How does an antibody grip a surface where charged and nonpolar groups sit side by side? This site, on a Cyanovirin-N domain-containing protein from Alternaria sect. Alternaria, is built mostly of helices and loops that mix acidic, basic and hydrophobic residues. A binder has to cover the oily parts without stranding charges away from water.

Target sequence: MKLHFAISCLAIATTTQAASYWCKCTGGSDVDIAGITYSCCSNGVSIPNKGTLTGQFFNKHKDCVVDAGSPLDVTSNSFANCCRGDPRAKLNGAQCNPN

Starting antibody Fv: VH: QVQLQESGPGLVKPSETLSLTCAVSGYSISDDYVWGWIRQPPGKGLEWIGSINHSGRTKYNPSLKSRVTISVDTSKNQFSLKLSSVTAADTAVYYCAGEELSEYSFDNWGQGTLVTVSS VL: QSVLTQPPSVSAAPGQKVTISCSGSSSFFFFFKVSWYQQLPGTAPKKLIYDNKPASSGIPDRFSGSKSGTSATLGITGLQTGDEADYYCGTVDFRRAFVFGGGTKLEIK

This is the structural model for those sequences.
Amino acid sequence: MKLHFAISCLAIATTTQAASYWCKCTGGSDVDIAGITYSCCSNGVSIPNKGTLTGQFFNKHKDCVVDAGSPLDVTSNSFANCCRGDPRAKLNGAQCNPN
Amino acid sequence: QVQLQESGPGLVKPSETLSLTCAVSGYSISDDYVWGWIRQPPGKGLEWIGSINHSGRTKYNPSLKSRVTISVDTSKNQFSLKLSSVTAADTAVYYCAGEELSEYSFDNWGQGTLVTVSS
Amino acid sequence: QSVLTQPPSVSAAPGQKVTISCSGSSSFFFFFKVSWYQQLPGTAPKKLIYDNKPASSGIPDRFSGSKSGTSATLGITGLQTGDEADYYCGTVDFRRAFVFGGGTKLEIK
């Protein structure tokens, strides 16, 4: 009984969902993209009904790694809203991708 | 040649709203430029209040954000500052200034106008 | 609250050189350029330096800037009595707030 449940739990299809997204602002100068991605990452983006999501910024690639606690499109839109929120830059959105 | 000129009351009572307007000439406020307010208490340093673009998108100093509204009127080529619930600590020279897009610096400054908060 | 620290004052004689420092937390100066502003007595500030160079052709090249790590420096050579002013650095912090340094009074003896 317990052993065949363990075999079923071996379900190779049940990979660990410690998935994260990398997110980056788009549509502006390299300085704006890097600086505002860093700001949104460190200061956080507002996720509907979940509060503020912060991430870890990696200077080598100028992107923000966040936990995949929400769907990709929700996370991407929230990050994009942060990217567009500054009058001093012409950023038009964000790109988030699964790791 | 771009010129900025502040206008508004020089004396404001505590708890009231400070209201200033900056008139821009020699440049269209609708272009790719950012308009800001900076203040300087007498004998003290400069403090950025906030900035606005032609579409009305704003960024405010976090320490002032709850009391600040900046707005733009493109048809009059003007932008404005409202600072609510003022105290004596808000006594300062108020400057309007222009900030070139993506430079994060202030190119053109008005002459400044002193606003005194006093009973 | 983000802070940019400058010495309150510096002094030198005409013809000499001075430097004025501007120091911040490790999050400053990563992505945004530093600007320096000159405020002559009784006047509005004027942008003097942007990205370590004179901000316009009307500004003498004896004004210069540098940036290293968490610090920025304004250099002024060949000091003249007309250089007596308050000097401010400015840049953007991680919350995208613009922050001025506390200002430095330059006295020419």
């Amino acid at each position: 009984m317990k052993l065949h449940f363990a075999i079923s739990c071996l379900a190779i299809a049940t990979t660990t969902q410690a998935a994260s997204y990398w997110c980056k602002c788009t549509g502006g100068s390299d300085v704006d993209i890097a600086g505002i991605t860093y700001s949104c990452c460190s200061n956080g983006v507002s996720i509907p009904n979940k509060g503020t999501l912060t991430g870890q910024f990696f200077n080598k690639h100028k992107d923000c790694v966040v936990d995949a606690g929400s769907p990709l499109d929700v996370t991407s839109n929230s990050f994009a809203n942060c990217c567009r929120g500054d009058p001093r830059a012409k950023l038009n959105g964000a790109q988030c991708n699964p790791n | 040649q771009v010129q900025l000129q502040e206008s508004g009351p020089g004396l404001v009572k505590p708890s009231e709203t400070l209201s200033l307007t900056c008139a821009v000439s020699g440049y269209s406020i609708s272009d790719d430029y950012v308009w800001g307010w900076i203040r300087q208490p007498p004998g003290k340093g400069l403090e950025w209040i906030g900035s606005i673009n032609h579409s009305g998108r704003t960024k405010y100093n976090p320490s002032l954000k709850s009391r600040v509204t900046i707005s733009v009127d493109t048809s009059k080529n003007q932008f404005s500052l409202k600072l609510s619930s003022v105290t004596a600590a808000d006594t300062a020279v108020y400057y309007c200034a222009g900030e070139e897009l993506s430079e994060y610096s202030f190119d053109n400054w008005g002459q400044g106008t002193l606003v005194t908060v006093s009973s | 609250q983000s802070v940019l620290t400058q010495p309150p004052s510096v002094s030198a004689a005409p013809g000499q050189k001075v430097t004025i420092s501007c120091s911040g937390s490790s999050s400053f100066f990563f992505f945004f350029k530093v600007s320096w502003y000159q405020q002559l007595p009784g006047t509005a500030p004027k942008k003097l330096i942007y990205d370590n160079k004179p901000a316009s052709s009307g500004i003498p090249d004896r004004f210069s800037g540098s940036k290293s790590g968490t610090s920025a420096t304004l250099g002024i050579t060949g000091l003249q009595t007309g250089d007596e002013a308050d000097y401010y650095c400015g840049t953007v912090d991680f919350r995208r707030a613009f922050v001025f340094g506390g200002g430095t009074k330059l006295e020419i003896k």

All structures and outcomes here are computer predictions, and none has been measured. Binder residues carry H: or L: for the heavy or light chain, and target residues have no prefix. Numbering runs sequentially along each chain.

Q: Round 1 changes H:Glu99, which lies against the target's Arg88 from CDR-H3. Is H:E99N predicted to improve binding?

A: No, it is a large regression, and the starting design stays. The variant has no reliable placement on the target. Asparagine is shorter and neutral, so it may lose both reach and attraction to the arginine.

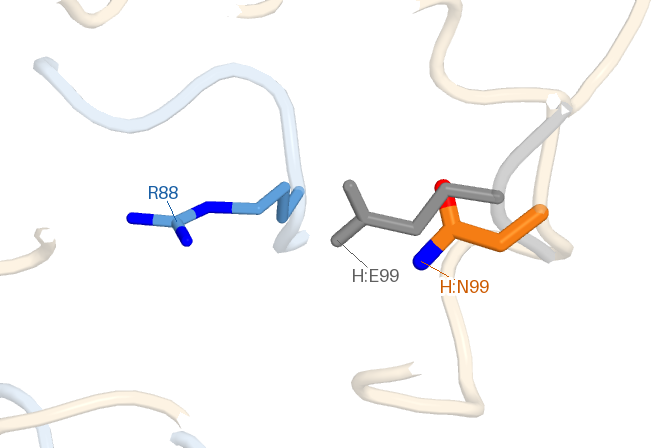
H:E99N near Arg88, overlaid on the earlier pose, with the old side chain gray, the new one orange and target residues blue. Throughout, dashed lines are the polar contacts of just the one model drawn; a bond that most other predictions lack is treated as absent in the text.

Q: In CDR-L3, L:Phe94 touches Asn43 and hydrogen-bonds to Ser39 through its backbone. Is predicted binding up, down or flat after L:F94K?

A: Far down, so the mutation is dropped. The modelled complex is too uncertain for its contacts to explain why.

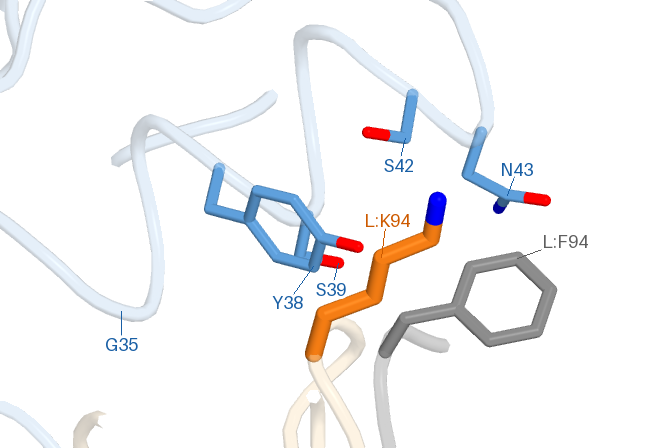
L:F94K overlaid on the earlier pose, near Tyr38, Ser39 and Asn43.

Q: Also in CDR-L3, L:Arg96 rests on Ile36 and Ser39, forms a salt bridge with Asp86 and hydrogen-bonds to the backbone of Cys82. Its own backbone bonds to Arg88. Does L:R96Q sort as a predicted stronger binder, a weaker binder or no change?

A: A weaker binder, and it is not kept. No dependable pose emerges, so the cause is unclear, though glutamine may replace neither arginine's charge nor its packing.

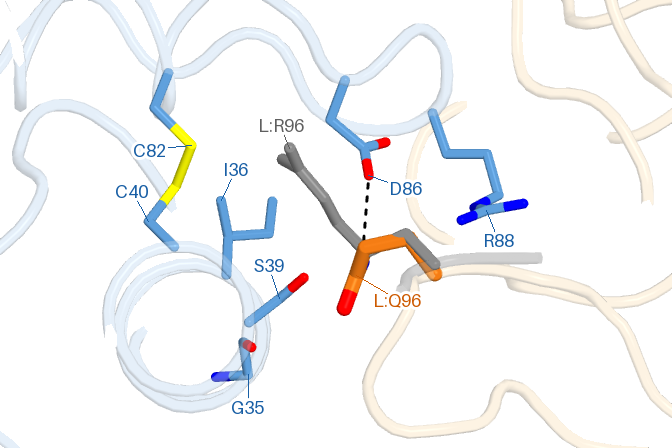
L:R96Q with Ile36, Ser39, Cys82, Asp86 and Arg88.

Q: Round 4 changes L:Arg96 again, along with two other residues. H:Ser102 in CDR-H3 hydrogen-bonds to Asp32 and pairs backbone to backbone with Arg88, while L:Phe31 in CDR-L1 covers Ala34, Gly35, Tyr38 and Phe57. Does H:S102P/L:F31L/L:R96Y improve computed binding?

A: No, it is a large regression, and the starting design stands. There is no trustworthy pose to inspect. Proline lacks both serine's hydroxyl and a backbone NH, which could matter, but the blame cannot be divided among the three mutations.

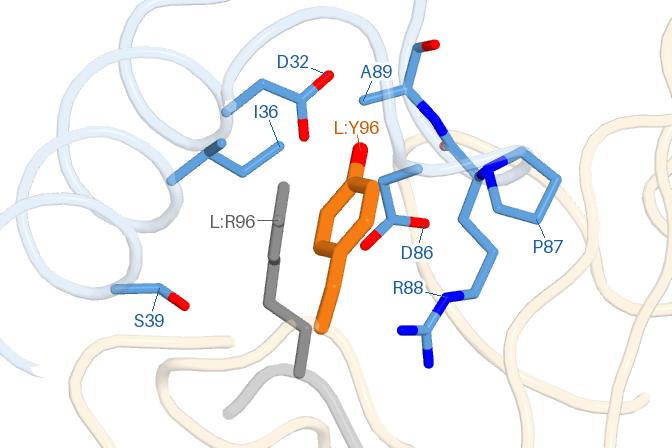
L:R96Y overlaid on the earlier pose, near Ile36, Ser39, Asp86 and Arg88.

Q: L:Lys33 in CDR-L1 makes no steady contact with the target. Up, down or flat: where does modelled binding go after L:K33P?

A: Up, and this becomes the best design so far. The proline only grazes Val31, but H:Tyr104 now meets Val31 and L:Val92 meets Arg88. The benefit is probably indirect: proline may hold the loop in a useful shape, or removing lysine may let its neighbours settle closer.

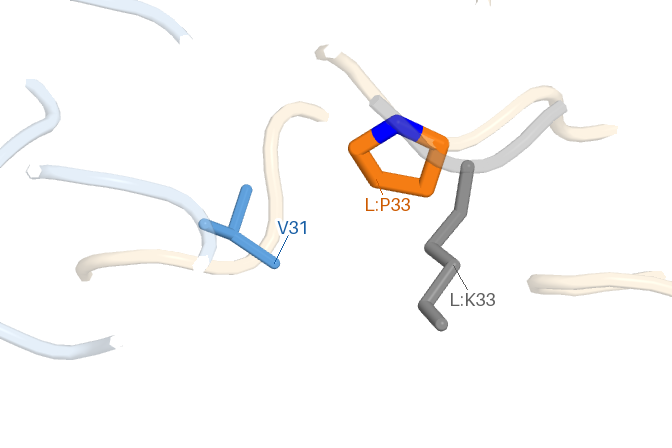
L:K33P beside Val31.

Q: H:Lys59 in CDR-H2 leans on Pro87. Which bin does the prediction give H:K59I: stronger binder, weaker binder or no change?

A: Stronger binder, and it is carried forward with L:K33P. Isoleucine touches both Pro87 and Arg88, and L:Phe94 gains contact with Ser42. A branched hydrocarbon plausibly suits the proline ring and arginine's nonpolar stem, while also removing a positive charge near Arg88.

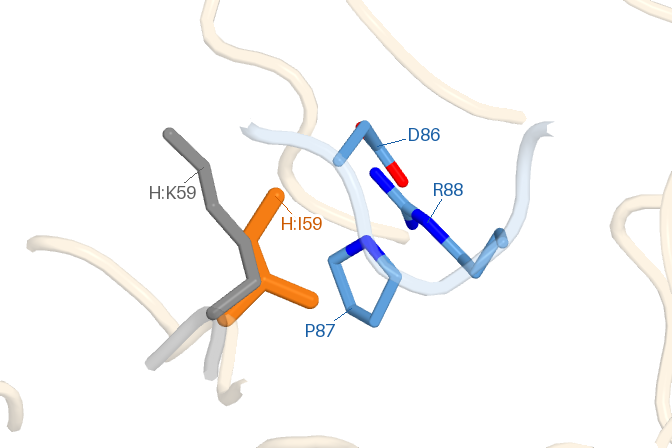
H:K59I with Asp86, Pro87 and Arg88.

Q: In CDR-H2, H:Asn53 sits against Pro87 and H:Thr58 just brushes it, while H:Ser102 bonds to Asp32 and Arg88. Is H:N53V/H:T58I/H:S102E expected to be an improvement?

A: No, it is a large regression, and all three are discarded. The CDR-H2 positions meet Pro87 much as before. H:Glu102 keeps the backbone bond and touches Lys90, but puts its negative charge beside the target's Asp32. The salt bridge from H:Asp32 to Lys90 disappears, as do light-chain contacts with Asn59 and Ser42. Repulsion between the acids is a likely contributor, though it is not tested alone.

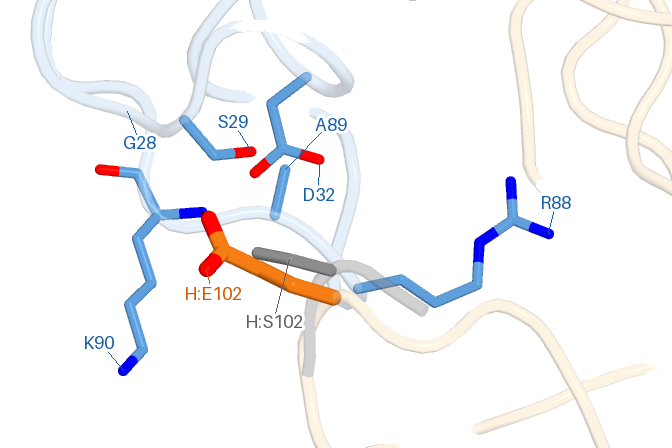
H:S102E with Asp32, Arg88 and Lys90.

Q: H:Val34 in CDR-H1 contacts Arg88, L:Phe32 in CDR-L1 lies over Gly35 and Ile36, and H:Ser102 still bonds to Asp32 and Arg88. Is predicted binding up, down or flat after H:V34Y/H:S102K/L:F32L?

A: Far down, and the set is left behind. The binder cannot be placed with confidence. Lysine might seem a natural partner for Asp32, but it or the bulky tyrosine could crowd the interface, and leucine could fit the helix less well. This round cannot separate those possibilities.

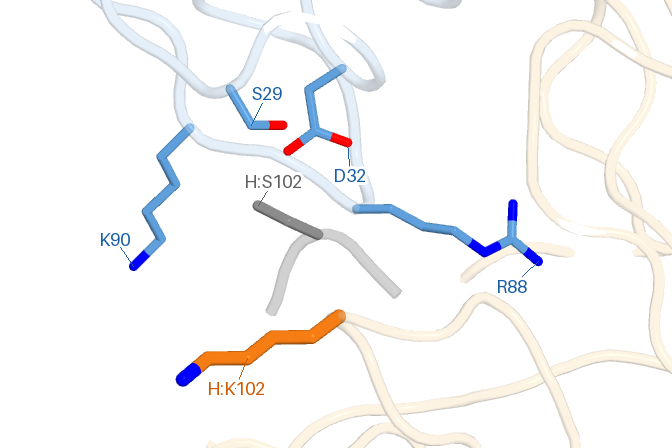
H:S102K with Ser29, Asp32, Arg88 and Lys90.

Q: L:Arg95 in CDR-L3 skims Ser39 and Asn43, and L:Arg96 contacts Ile36, Ser39, Asp86 and Arg88. Round 9 changes both, together with Asp32's partner H:Ser102. Is H:S102G/L:R95N/L:R96L modelled as a stronger binder, a weaker binder or no change?

A: A weaker binder, so the best design so far is unchanged. L:Asn95 gains a hydrogen bond to Asn43. L:Leu96 loses the Asp86 salt bridge but retains the other contacts. H:Gly102 keeps its backbone bond to Arg88 and has no side chain to offer Asp32. Several nearby light-chain contacts also shift. Either lost polar interaction could account for the decline.

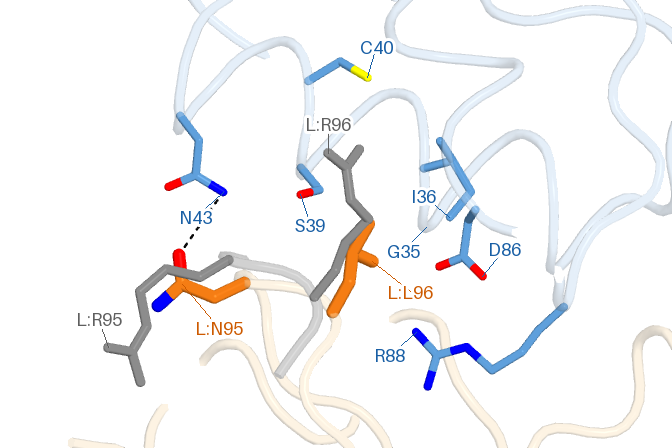
L:R95N/L:R96L with Ile36, Ser39, Asn43, Asp86 and Arg88.

Q: L:Phe94 now touches Tyr38, Ser42 and Asn43 and bonds to Ser39. Next to it are the lightly engaged L:Arg95 and the salt-bridged L:Arg96. Does L:F94K/L:R95N/L:R96L improve predicted binding?

A: Yes, it is an improvement, and all three join the best design so far. L:Lys94 lies against Tyr38, with backbone bonds to Ser39 and Asn43. L:Asn95 also bonds to Asn43, while L:Leu96 rests on Ile36 and Ser39 and keeps the backbone bond to Arg88. The gain comes despite losing the salt bridges to Asp86 and Lys90, the H:Glu99 contact with Arg88 and the L:Phe31 contact with Asn59.

The remodelled loop may simply fit the helix better. L:F94K was very harmful alone in round 2, so its effect appears to depend on the surrounding sequence.

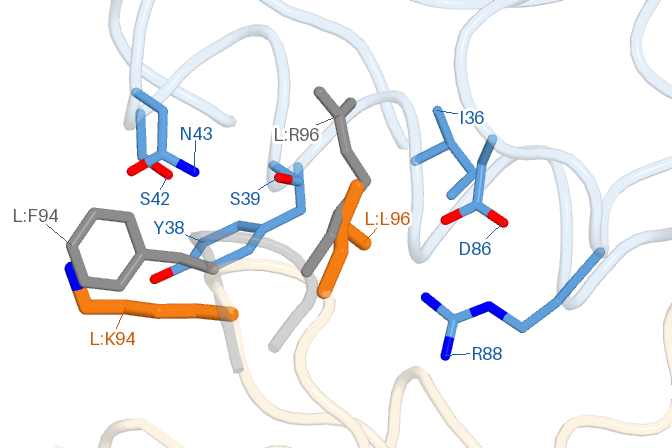
L:F94K/L:R96L with Ile36, Tyr38, Ser39, Asn43 and Arg88.

Q: In this new background, H:Ser102 retains its bonds to Asp32 and the Arg88 backbone. Is computed binding up, down or flat after H:S102G alone?

A: Down, and serine stays. The backbone bond survives, and the only contact lost is the bond to Asp32. This suggests that the hydroxyl matters, although glycine's flexibility may add a cost. The same mutation may well have held back round 9.

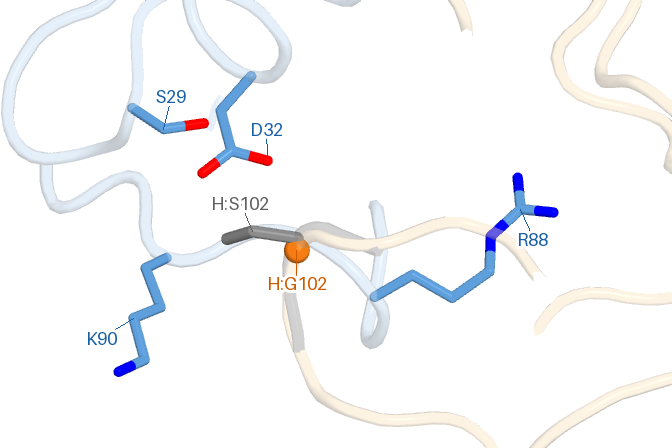
H:S102G with Ser29, Asp32, Arg88 and Lys90.

Q: L:Lys94 meets Tyr38 and bonds through its backbone to Ser39 and Asn43. Where does the prediction sort the reversion L:K94F: stronger binder, weaker binder or no change?

A: Essentially no change, so lysine remains. Phenylalanine makes the same contacts, while H:Glu99 regains Arg88 and L:Phe32 loses Ile36. Either side chain can lay hydrocarbon against a tyrosine ring. The gain in round 10 therefore probably comes from L:R95N/L:R96L.

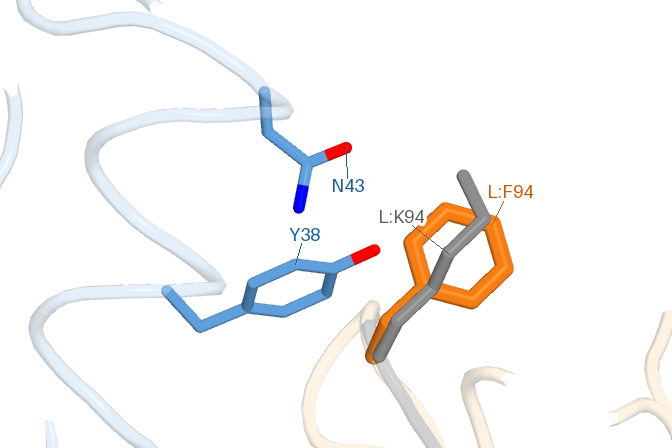
L:K94F with Tyr38 and Asn43.

Q: L:Asn95 hydrogen-bonds to Asn43. Does L:N95H represent an improvement in modelled binding?

A: No, it is about the same, and asparagine is retained. Histidine also bonds to Asn43, presumably because its ring nitrogens can stand in for the amide.

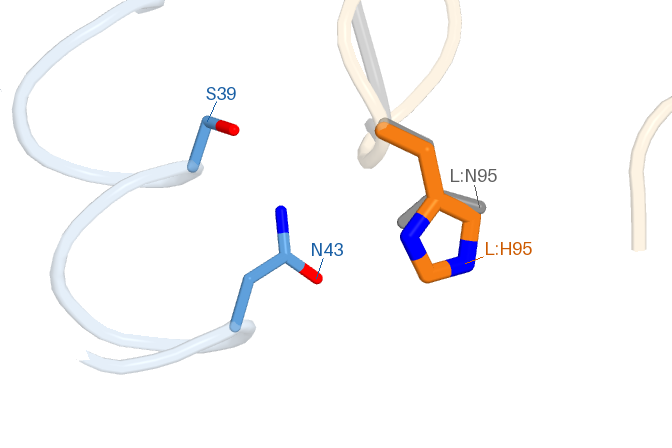
L:N95H with Ser39 and Asn43.

Q: Round 14 gives that same partner of Asn43 a nonpolar side chain. Up, down or flat: what is predicted for L:N95I?

A: Flat, and asparagine again stays. Isoleucine loses the hydrogen bond and makes only glancing contact with Ser39 and Asn43, so the bond seems to contribute little. Round 10 may owe more to gaining L:Leu96 or shedding the arginines than to asparagine itself.

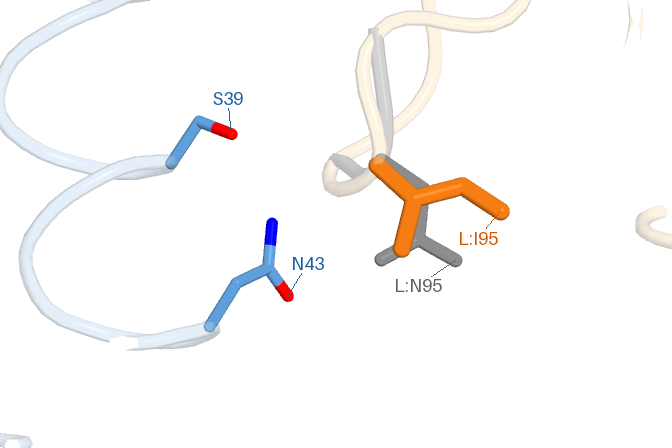
L:N95I with Ser39 and Asn43.

Q: L:Phe32 covers Gly35 and Ile36 on the target helix. Is L:F32I expected to give a stronger binder, a weaker binder or no change?

A: A weaker binder, so phenylalanine is kept. Isoleucine touches Val31 instead, and L:Lys94 loses its backbone bond to Asn43. L:Phe29 moves onto Gly35, H:Asp32 regains its salt bridge with Lys90 and H:Glu99 meets Arg88 again, but these do not compensate. Glycine leaves a shallow patch on a helix, which a flat ring probably covers better than a branched chain.

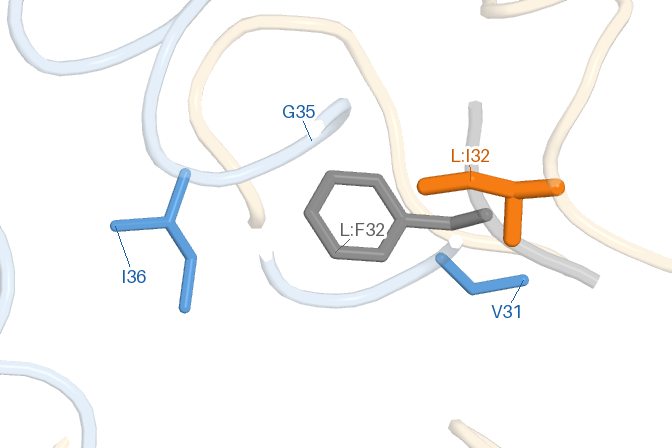
L:F32I with Val31, Gly35 and Ile36.

Q: Which design is best overall?

A: The design from round 10, carrying H:K59I/L:K33P/L:F94K/L:R95N/L:R96L. It is predicted to bind far better than the start, and its interface is modelled with confidence.

Final sequence: VH: QVQLQESGPGLVKPSETLSLTCAVSGYSISDDYVWGWIRQPPGKGLEWIGSINHSGRTIYNPSLKSRVTISVDTSKNQFSLKLSSVTAADTAVYYCAGEELSEYSFDNWGQGTLVTVSS VL: QSVLTQPPSVSAAPGQKVTISCSGSSSFFFFFPVSWYQQLPGTAPKKLIYDNKPASSGIPDRFSGSKSGTSATLGITGLQTGDEADYYCGTVDKNLAFVFGGGTKLEIK

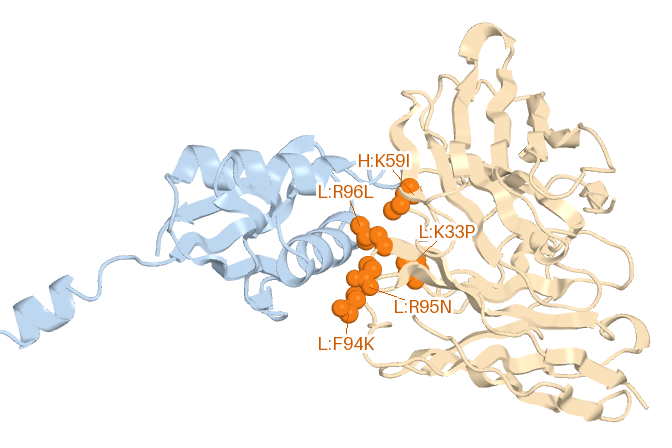
The whole final complex, with the target pale blue, the binder pale orange and side chains that differ from the start as orange spheres.

Q: What does this target want from a binder?

A: The predictions favor nonpolar packing on two patches, supported by well-placed hydrogen bonds. At the Pro87 and Arg88 loop, they prefer isoleucine to lysine at H:59, amid contacts from H:Val34, H:Arg57, H:Leu101 and L:Val92. On the helix, they favor an aromatic ring at L:32 over Gly35 and Ile36, with proline next door at L:33. Leucine at L:96 does well when L:Arg95 is also replaced, although neither change is tested alone. The target's Asp32 takes hydrogen bonds from H:Tyr104 and the small H:Ser102, and every variant that replaces this serine fares worse.

In the final background, L:94 accepts lysine or phenylalanine, and L:95 accepts asparagine, histidine or isoleucine. The predictions argue against asparagine in place of H:Glu99, glutamine in place of L:Arg96, isoleucine at L:32 and, less certainly, an acid beside Asp32. They also caution against preserving every salt bridge, since the best design gives up those to both Asp86 and Lys90.